A glutamate stands out on one strand of the target, a DUF3303 domain-containing protein from the Terrabacteria group, placing a charge beside a patch of tryptophan, leucine and isoleucine. The binder is a nanobody (VHH) of 114 residues. Every structure and binding effect described here is computed rather than measured.

Target sequence: MVKATILVPVKDNDGRPFEWEAWQELQQRLLQFGGYTDGGLVAGAWESEGRVYQDENRQFIIALSSWRDVPRFLDLAEWVRVRFRQEAVYIEIAGIPEILAG

Starting nanobody: QVQLVETGGGLVQPGGSLRLSCTASGFDFSRSLATWYRQAPGKQRELVAVIFSGDGSTNYTDSVRGRFTISRDNTKNMVYLQMNSLKPEDTAVYYCNVGASRSWGQGTQVTVSS

This is the structural model for those sequences.
């Protein structure tokens, strides 16, 4: 079993929530892995130039059957990046972080 | 667009060694994980090895663990697969990839004659 995690932002770059359909499509794709854990909202904060910025992501956790499923997970991550209009998406595979950019 | 070129394949006897090389244009290997895959005749393409961009961690499919080593040279934008103790079962076309790219190179043929 290989633990995989993906963080999906809850709002687009204009601060608007994503469409209900986007979340339904994501759920269907996650189910194709045999199931997933919805880790809920995770909030982050970071500082730049004396200002504190906050972001919110929705965390999804998948147990991959083996390393053979990593390519399928990478395909999911790229789909998320495009569907949710992001320049990059944060993932973890076996606890190792990666930022996938298009 | 990512353009991938694999080299270094050849014909080798069992127990021999080969070093495969992968170059990419239009992409910086240092910014994403890199992978090697292989495809034997009549079989699906399978993951062989992965090297992560951040900490340089590696992982391998069980059939090659201890025999193959994935590595990279960020100054040359290259990824390598050192293949030791080769077996006839390793005969395949080998492909590299970066991140979640859907672009594939032509691959490089590795043939291990028994």
């Amino acid at each position: 079993m290989v633990k995989a995690t993906i963080l999906v932002p809850v709002k687009d770059n204009d601060g608007r929530p994503f469409e209900w359909e986007a979340w339904q499509e994501l759920q269907q794709r996650l189910l194709q892995f045999g199931g997933y854990t919805d880790g809920g909202l995770v909030a982050g904060a970071w500082e730049s130039e004396g200002r504190v910025y906050q972001d919110e992501n929705r965390q999804f956790i998948i147990a991959l059957s083996s390393w053979r499923d990593v390519p399928r997970f990478l395909d999911l991550a790229e789909w998320v990046r495009v569907r949710f209009r992001q320049e990059a998406v944060y993932i973890e595979i076996a606890g190792i972080p990666e930022i996938l950019a298009g | 667009q990512v353009q991938l070129v694999e080299t270094g394949g050849g014909l080798v006897q069992p127990g021999g060694s080969l070093r495969l090389s992968c170059t990419a244009s239009g992409f910086d290997f240092s910014r994403s994980l890199a992978t090697w895959y292989r495809q034997a005749p009549g079989k699906q393409r399978e993951l062989v090895a992965v090297i992560f961009s951040g900490d340089g961690s590696t992982n391998y499919t069980d059939s090659v663990r201890g025999r193959f080593t994935i590595s990279r040279d960020n100054t040359k934008n290259m990824v390598y697969l050192q293949m030791n103790s080769l077996k006839p079962e390793d005969t395949a076309v080998y492909y590299c990839n970066v991140g979640a790219s859907r672009s594939w190179g032509q691959g490089t043929q590795v043939t291990v004659s028994s």

Numbering runs sequentially along each chain and follows no antibody scheme. At the start, the target's glutamate, Glu98, forms hydrogen bonds with the binder's Ser53 and the backbone of its Leu33. The binder's Val50, Phe52 and Asn59 gather around target Trp67, its Leu33 and Ala100 meet target Leu74, and its Tyr37 rests on target Pro71. Each variant carries replacements in the binder and is compared with the parent, the best design up to that point.

Could Gly99Leu weaken the interaction with the target? Yes, it is predicted to weaken it greatly. Gly99, in CDR3, only grazes target Leu74 and Leu100, and with leucine there the nanobody cannot be placed reliably. Glycine has no side chain and allows unusual backbone angles, so the loop may need its small size or flexibility.

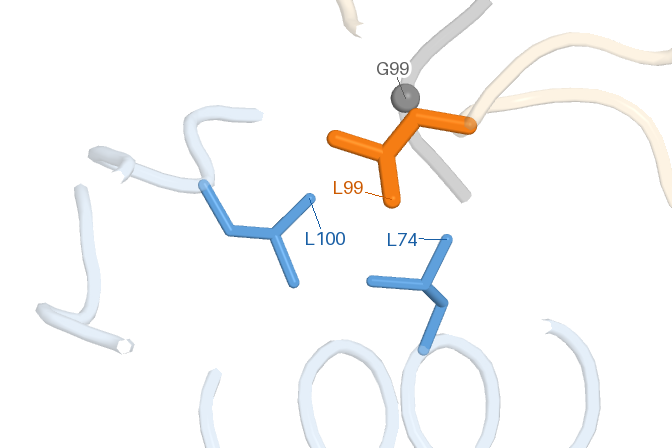
Gly99Leu is shown with the old residue in gray, the new side chain in orange, and target Leu74 and Leu100 in blue. These views use one predicted model apiece and draw its polar contacts as dashes; only those that persist from model to model count as bonds in the text.

Does the Ser53Arg + Asn59Leu + Gly99Phe variant bind more tightly than the parent? No, predicted binding is far weaker. In the parent's CDR2, Ser53 hydrogen-bonds to target Glu98 and Asn59 lies against target Trp67. The variant gives no dependable complex. Arginine might seem a natural partner for glutamate, but its bulk, like that of phenylalanine at 99, may not fit. The three effects cannot be separated.

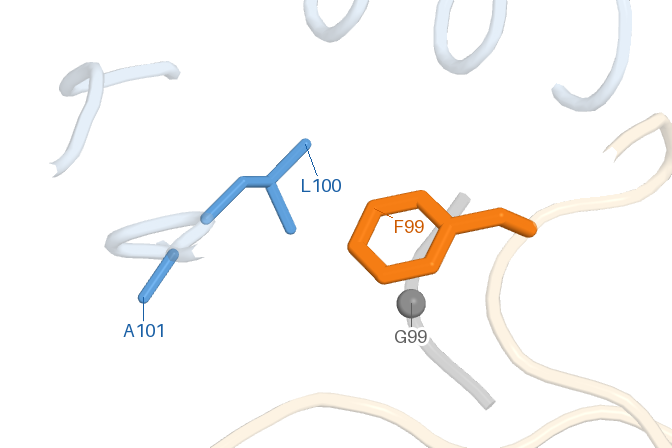
Gly99Phe is shown near target Leu100 and Ala101, with the variant laid onto the parent's pose.

In the model, does Leu33Val + Ser57Ala + Ala100Gly tighten or loosen the complex? It loosens it severely, leaving the binding arrangement uncertain. Leu33 in CDR1 and Ala100 in CDR3 both touch target Leu74 in the parent, while Ser57 in CDR2 just brushes target Ile96. Shortening both partners of Leu74 plausibly removes useful nonpolar contact.

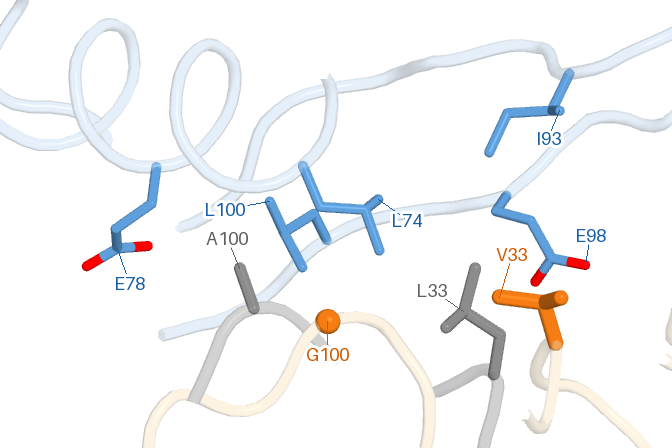
Leu33Val and Ala100Gly appear with target Leu74, Glu78, Ile93, Glu98 and Leu100.

Would you say that Ser32Phe + Asn59Met raises binding? It doesn't; it sharply lowers predicted binding. Ser32, in CDR1, sits lightly against target Glu98, Ile99 and Leu100, and Asn59 contacts target Trp67. A phenyl ring may crowd the target strand, though with two replacements and no trustworthy structure this is only an inference.

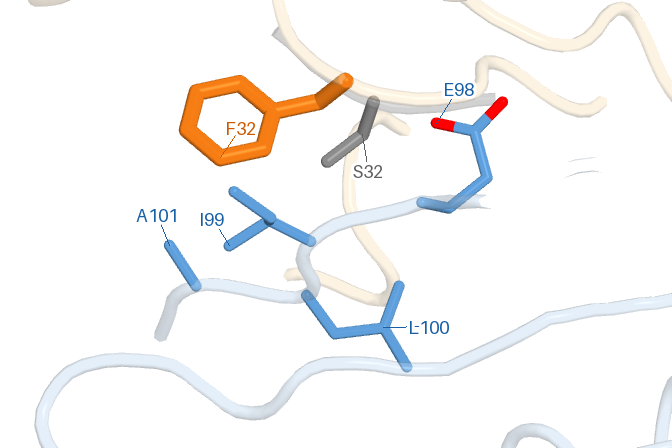
Ser32Phe is drawn beside target Glu98, Ile99, Leu100 and Ala101.

Does Asp55Tyr + Asn59Met leave affinity intact? Yes, computed affinity is about the same, and the parent stays. In CDR2, Asp55 skims target Ile96, whereas tyrosine finds no lasting contact. Met59 lies on target Trp67 as asparagine does. Binder Phe52 loses its contact with Trp67, while binder Leu47, Ser57 and Ala100 gain contacts with target Val70, Ile96 and Glu78, respectively. These shifts may cancel out.

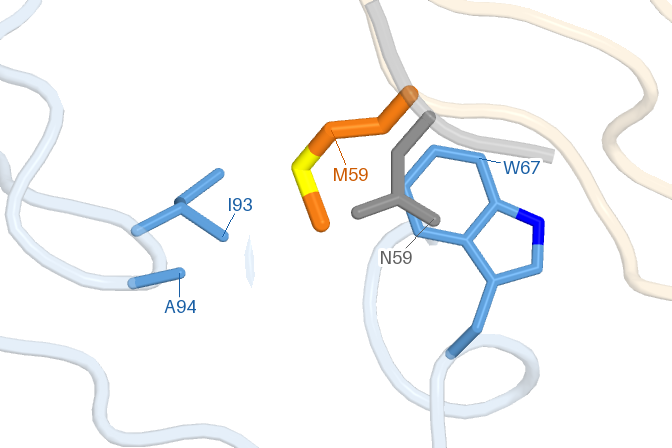
Asn59Met is shown with target Trp67, Ile93 and Ala94.

In which direction does Leu33Met + Asp55Asn + Thr58Ser shift affinity? Upward; predicted affinity rises, and this variant becomes the parent. Met33 keeps leucine's contacts with target Leu74 and Glu98, including the backbone hydrogen bond, and also reaches target Ile93. Neither Asn55 nor Ser58, both in CDR2, holds a consistent contact. Methionine's reach could help, as could removing a negative charge from the loop that meets Glu98, but no replacement is tested alone.

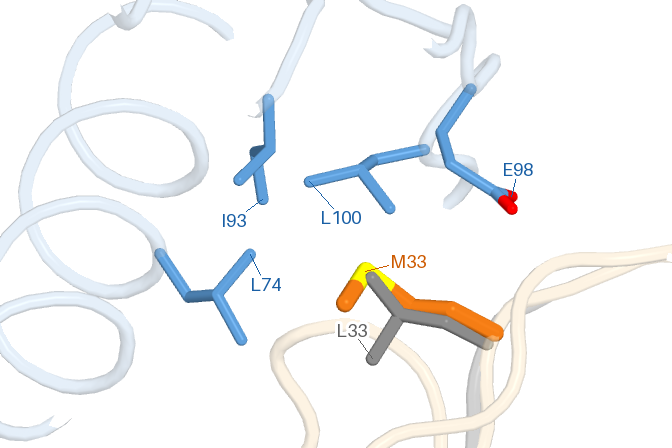
Leu33Met appears among target Leu74, Ile93, Glu98 and Leu100.

Could Phe52Arg + Ser57Leu weaken the interaction? Yes, the model predicts a large loss and settles on no reliable complex. The parent's Phe52, in CDR2, spans target Trp67, Ile93, Ile96 and Glu98, while Ser57 is peripheral. Trading an aromatic ring for a charge in this mostly nonpolar patch is a likely cause, although Leu57 may contribute.

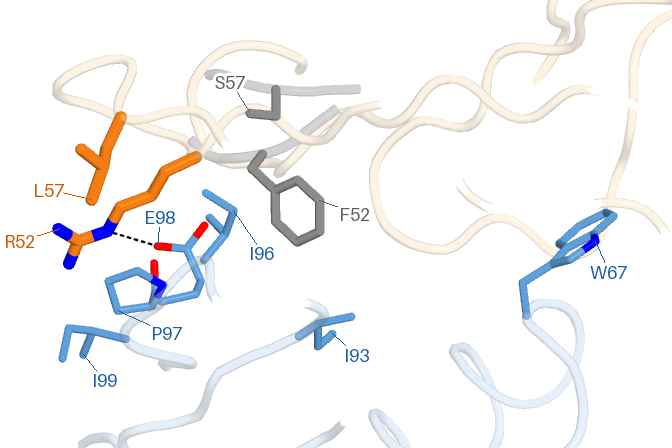
Phe52Arg and Ser57Leu are drawn with target Trp67, Ile93 and Ile96 through Ile99.

Does the Val50Ile variant bind more tightly than the parent? No, predicted binding is essentially unchanged, so valine stays. Either side chain at this CDR2 position rests against target Trp67, and the extra carbon seems to be tolerated without finding a new partner.

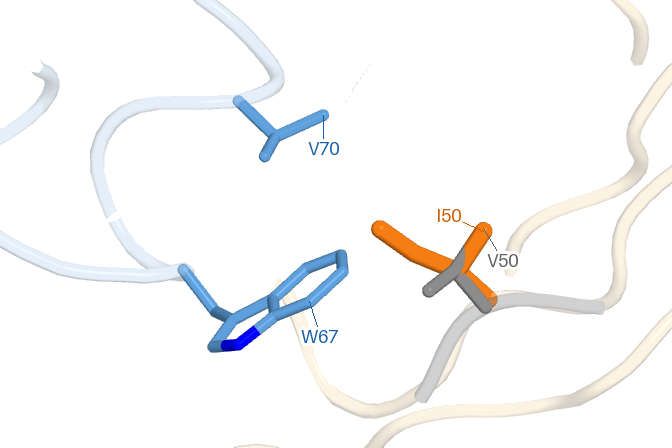
Val50Ile is shown beside target Trp67 and Val70.

Does Ser32Thr + Met33Leu tighten or loosen the modelled complex? It tightens it, and both replacements are carried forward. Where serine makes only glancing contact, Thr32 hydrogen-bonds to target Glu98 and the backbone of target Ile99. Its branched side chain may hold the hydroxyl in a useful orientation. The restored Leu33 gives up target Ile93 but keeps Leu74 and Glu98, and binder Asn59 gains a hydrogen bond to target Trp67.

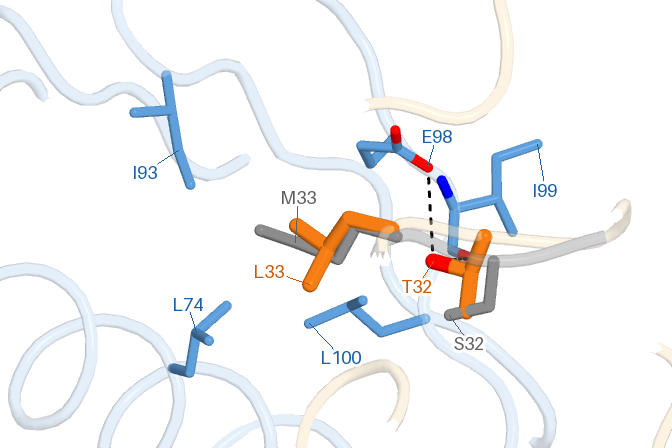
Ser32Thr and Met33Leu appear with target Leu74, Ile93, Glu98, Ile99 and Leu100.

Would you expect Asn59Met alone to raise binding? It doesn't; computed binding falls. Methionine touches target Trp67, Ala94 and Ile96 but loses the hydrogen bond to Trp67. Binder Phe52 also loses contact with that tryptophan, although binder Leu33, Leu47 and Ser57 gain contacts. Met59 may have been tolerated alongside Asp55Tyr because the parent at that stage had no such hydrogen bond to lose.

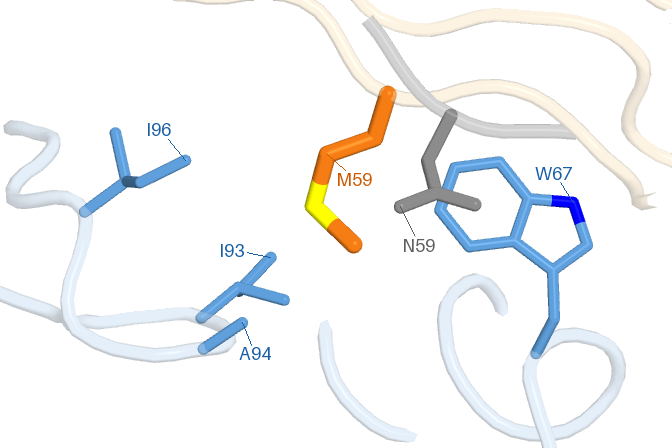
Asn59Met is drawn with target Trp67, Ile93, Ala94 and Ile96.

Does Leu33Phe + Ser53Gly + Arg102Met leave affinity intact? No, predicted affinity drops steeply, and the nanobody's placement becomes uncertain. Glycine removes the Ser53 hydroxyl that bonds to target Glu98, and phenylalanine may be too broad for leucine's place between target Leu74 and Glu98. Arg102, in CDR3, has only marginal contact with target Glu78, but its charge could still matter.

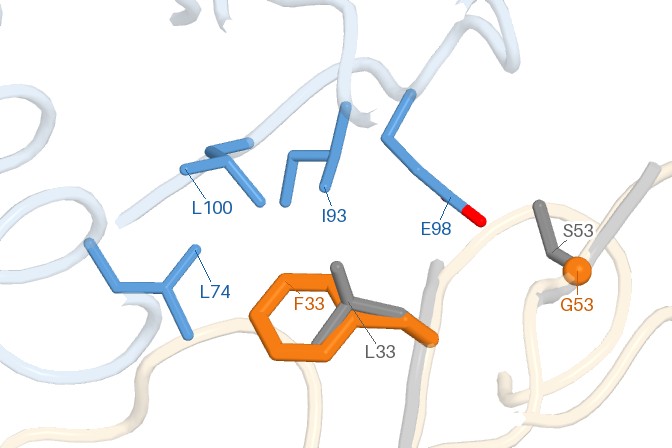
Leu33Phe and Ser53Gly are shown near target Leu74, Ile93, Glu98 and Leu100, with the variant superimposed on the parent's pose.

Which way does Ser53Glu shift affinity? Downward, and by a large predicted margin. The backbone hydrogen bond to target Glu98 survives, but the side-chain bond is lost. A hydroxyl can donate a hydrogen bond to a carboxylate, whereas a second carboxylate cannot and probably repels it.

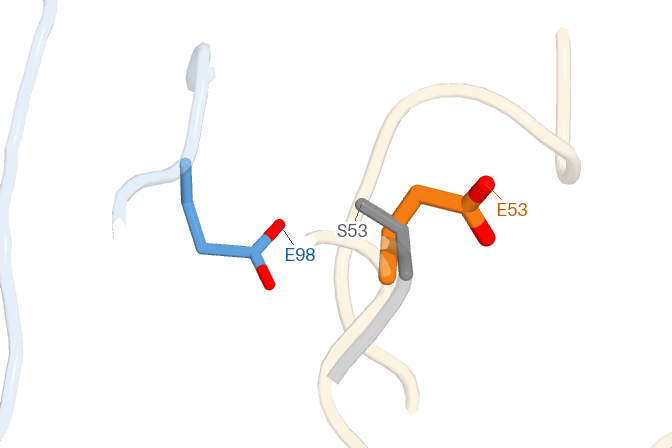
Ser53Glu appears beside target Glu98.

Could Thr32Ser + Asn55Asp weaken the interaction? Yes, it is expected to. Serine makes only faint contact in place of threonine's hydrogen bonds to target Glu98 and Ile99. Binder residue 55 brushes target Ile96 in either form, so the contacts point to position 32, though the restored negative charge may add to the loss.

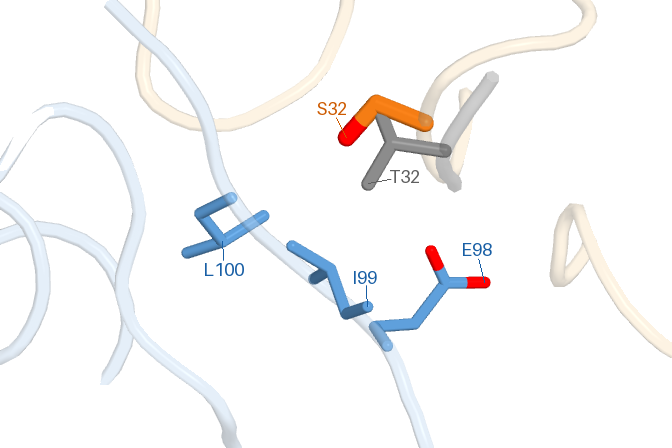
Thr32Ser is drawn with target Glu98, Ile99 and Leu100.

Does the Asp28Thr + Thr32Ser variant bind more tightly than the parent? No, modelled binding is weaker. Residue 28, in CDR1, has no stable contact before or after. Ser32 again lacks threonine's hydrogen bonds, and the bond between binder Asn59 and target Trp67 also disappears. Two losses sharing Thr32Ser suggest that a hydroxyl alone is not enough here.

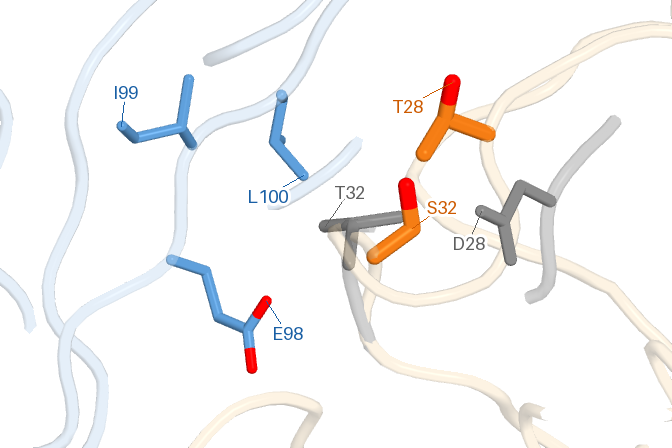
Asp28Thr and Thr32Ser are shown with target Glu98, Ile99 and Leu100.

In the model, does Thr32Pro + Val50Thr tighten or loosen the complex? It loosens it greatly, and no convincing arrangement emerges. Proline has no hydroxyl to offer target Glu98 or Ile99 and constrains the loop, while Thr50 brings a polar group to where valine meets target Trp67. Either could be responsible.

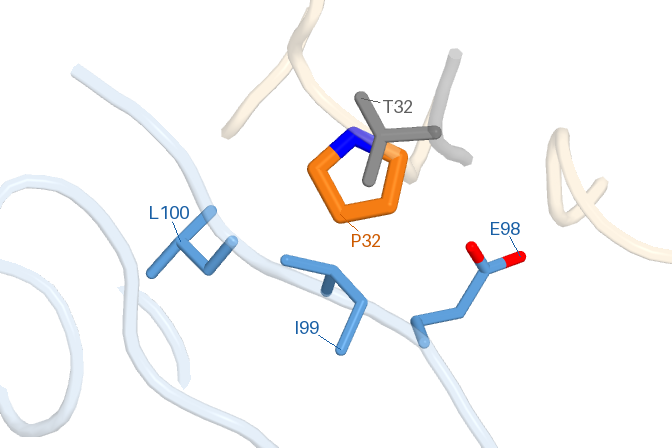
Thr32Pro appears beside target Glu98, Ile99 and Leu100.

Can you say whether Asn59Arg raises binding? It doesn't; it lowers predicted binding. Arginine still lies against target Trp67 but, like methionine, loses the hydrogen bond. Asparagine's short amide seems better matched to this tryptophan.

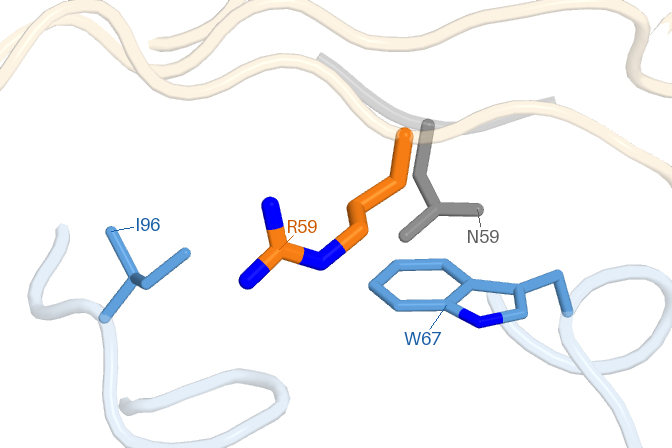
Asn59Arg is drawn with target Trp67 and Ile96.

Does Thr32Met + Asn55Ile leave affinity intact? No, computed affinity falls a long way. Met32 reaches target Ala101 but gives up the hydrogen bonds to target Glu98 and Ile99, and binder Asn59 loses its bond to target Trp67. Ile55 does not keep asparagine's light touch on target Ile96. The new nonpolar contact appears to be a poor exchange for the polar ones.

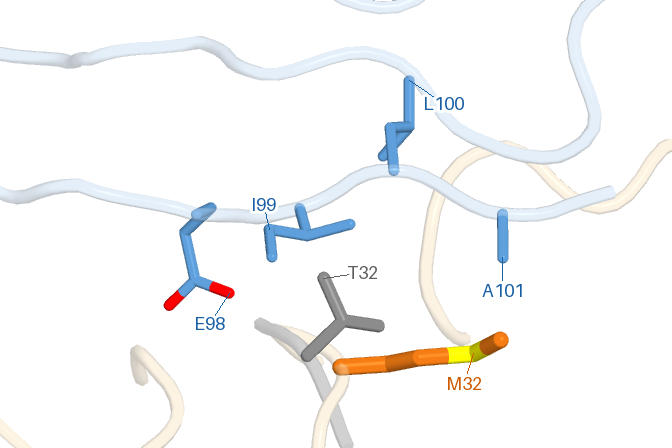
Thr32Met is shown with target Glu98, Ile99, Leu100 and Ala101.

In which direction does Phe52Tyr + Gly99Ala + Ala100His shift affinity? Sharply downward in the prediction, with no well-defined complex. All three residues grow: tyrosine adds a hydroxyl where Phe52 meets target Trp67, Ile93 and Ile96, alanine adds a methyl at 99, and histidine replaces a small side chain lying on target Leu74 and Glu78. Crowding is plausible at any of them.

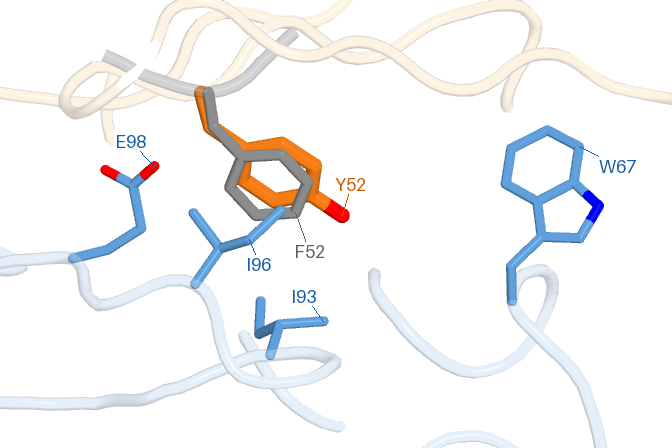
Phe52Tyr appears among target Trp67, Ile93, Ile96 and Glu98.

Could Gly54Ser weaken the interaction? Unlikely; it is predicted to strengthen it, and the replacement is kept. Gly54, in CDR2, scarcely reaches target Glu98. Serine rests on target Pro97 and hydrogen-bonds to that residue's backbone, while its own backbone bonds to Glu98. A small hydroxyl side chain seems well suited to extending the polar contacts along this strand.

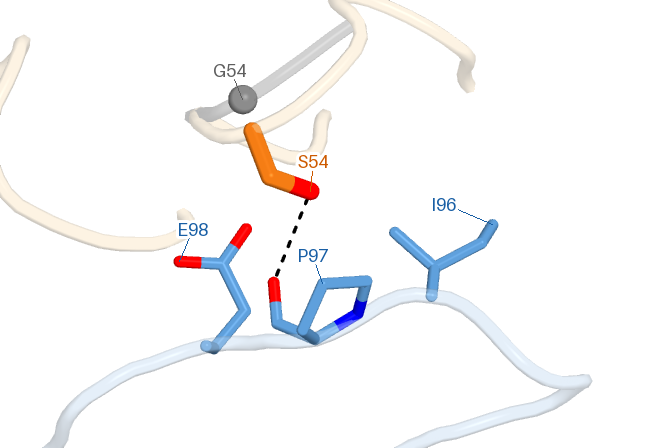
Gly54Ser is drawn with target Ile96, Pro97 and Glu98.

This variant is the best design overall. It differs from the start by Ser32Thr + Gly54Ser + Asp55Asn + Thr58Ser and is predicted to bind far better.

Final nanobody: QVQLVETGGGLVQPGGSLRLSCTASGFDFSRTLATWYRQAPGKQRELVAVIFSSNGSSNYTDSVRGRFTISRDNTKNMVYLQMNSLKPEDTAVYYCNVGASRSWGQGTQVTVSS

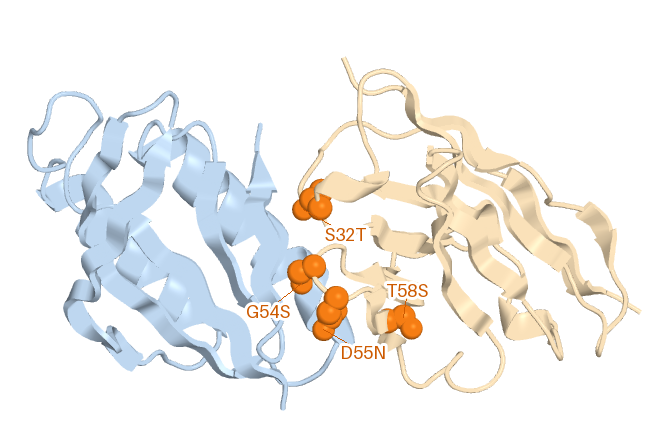
The whole final complex is shown with the target in pale blue, the binder in pale orange, and the side chains that differ from the start as orange spheres.

The predictions favor a binder that lines the target strand from Pro97 to Ile99 with small hydroxyl side chains, using Thr32, Ser53 and Ser54 to build hydrogen bonds around Glu98. Beside these they favor nonpolar residues of fitting size: Leu33 (or possibly methionine) and Ala100 on target Leu74, Phe52 across target Trp67, Ile93 and Ile96, and valine or isoleucine at 50. Asparagine is preferred at binder position 59 once it can hydrogen-bond to Trp67. The framework adds untested contacts, with Tyr37 and Leu47 on target Pro71 and Thr61 on target Arg68, while any separate benefit of binder Asn55 or Ser58 remains unproven.

The clearest things to avoid in the binder, according to the predictions, are glutamate at 53, leucine in place of Gly99, and long side chains that cost position 59 its hydrogen bond. Less directly, the combined replacements argue against bulk or proline at 32, charged or more polar residues at 52, and any side chain at 99.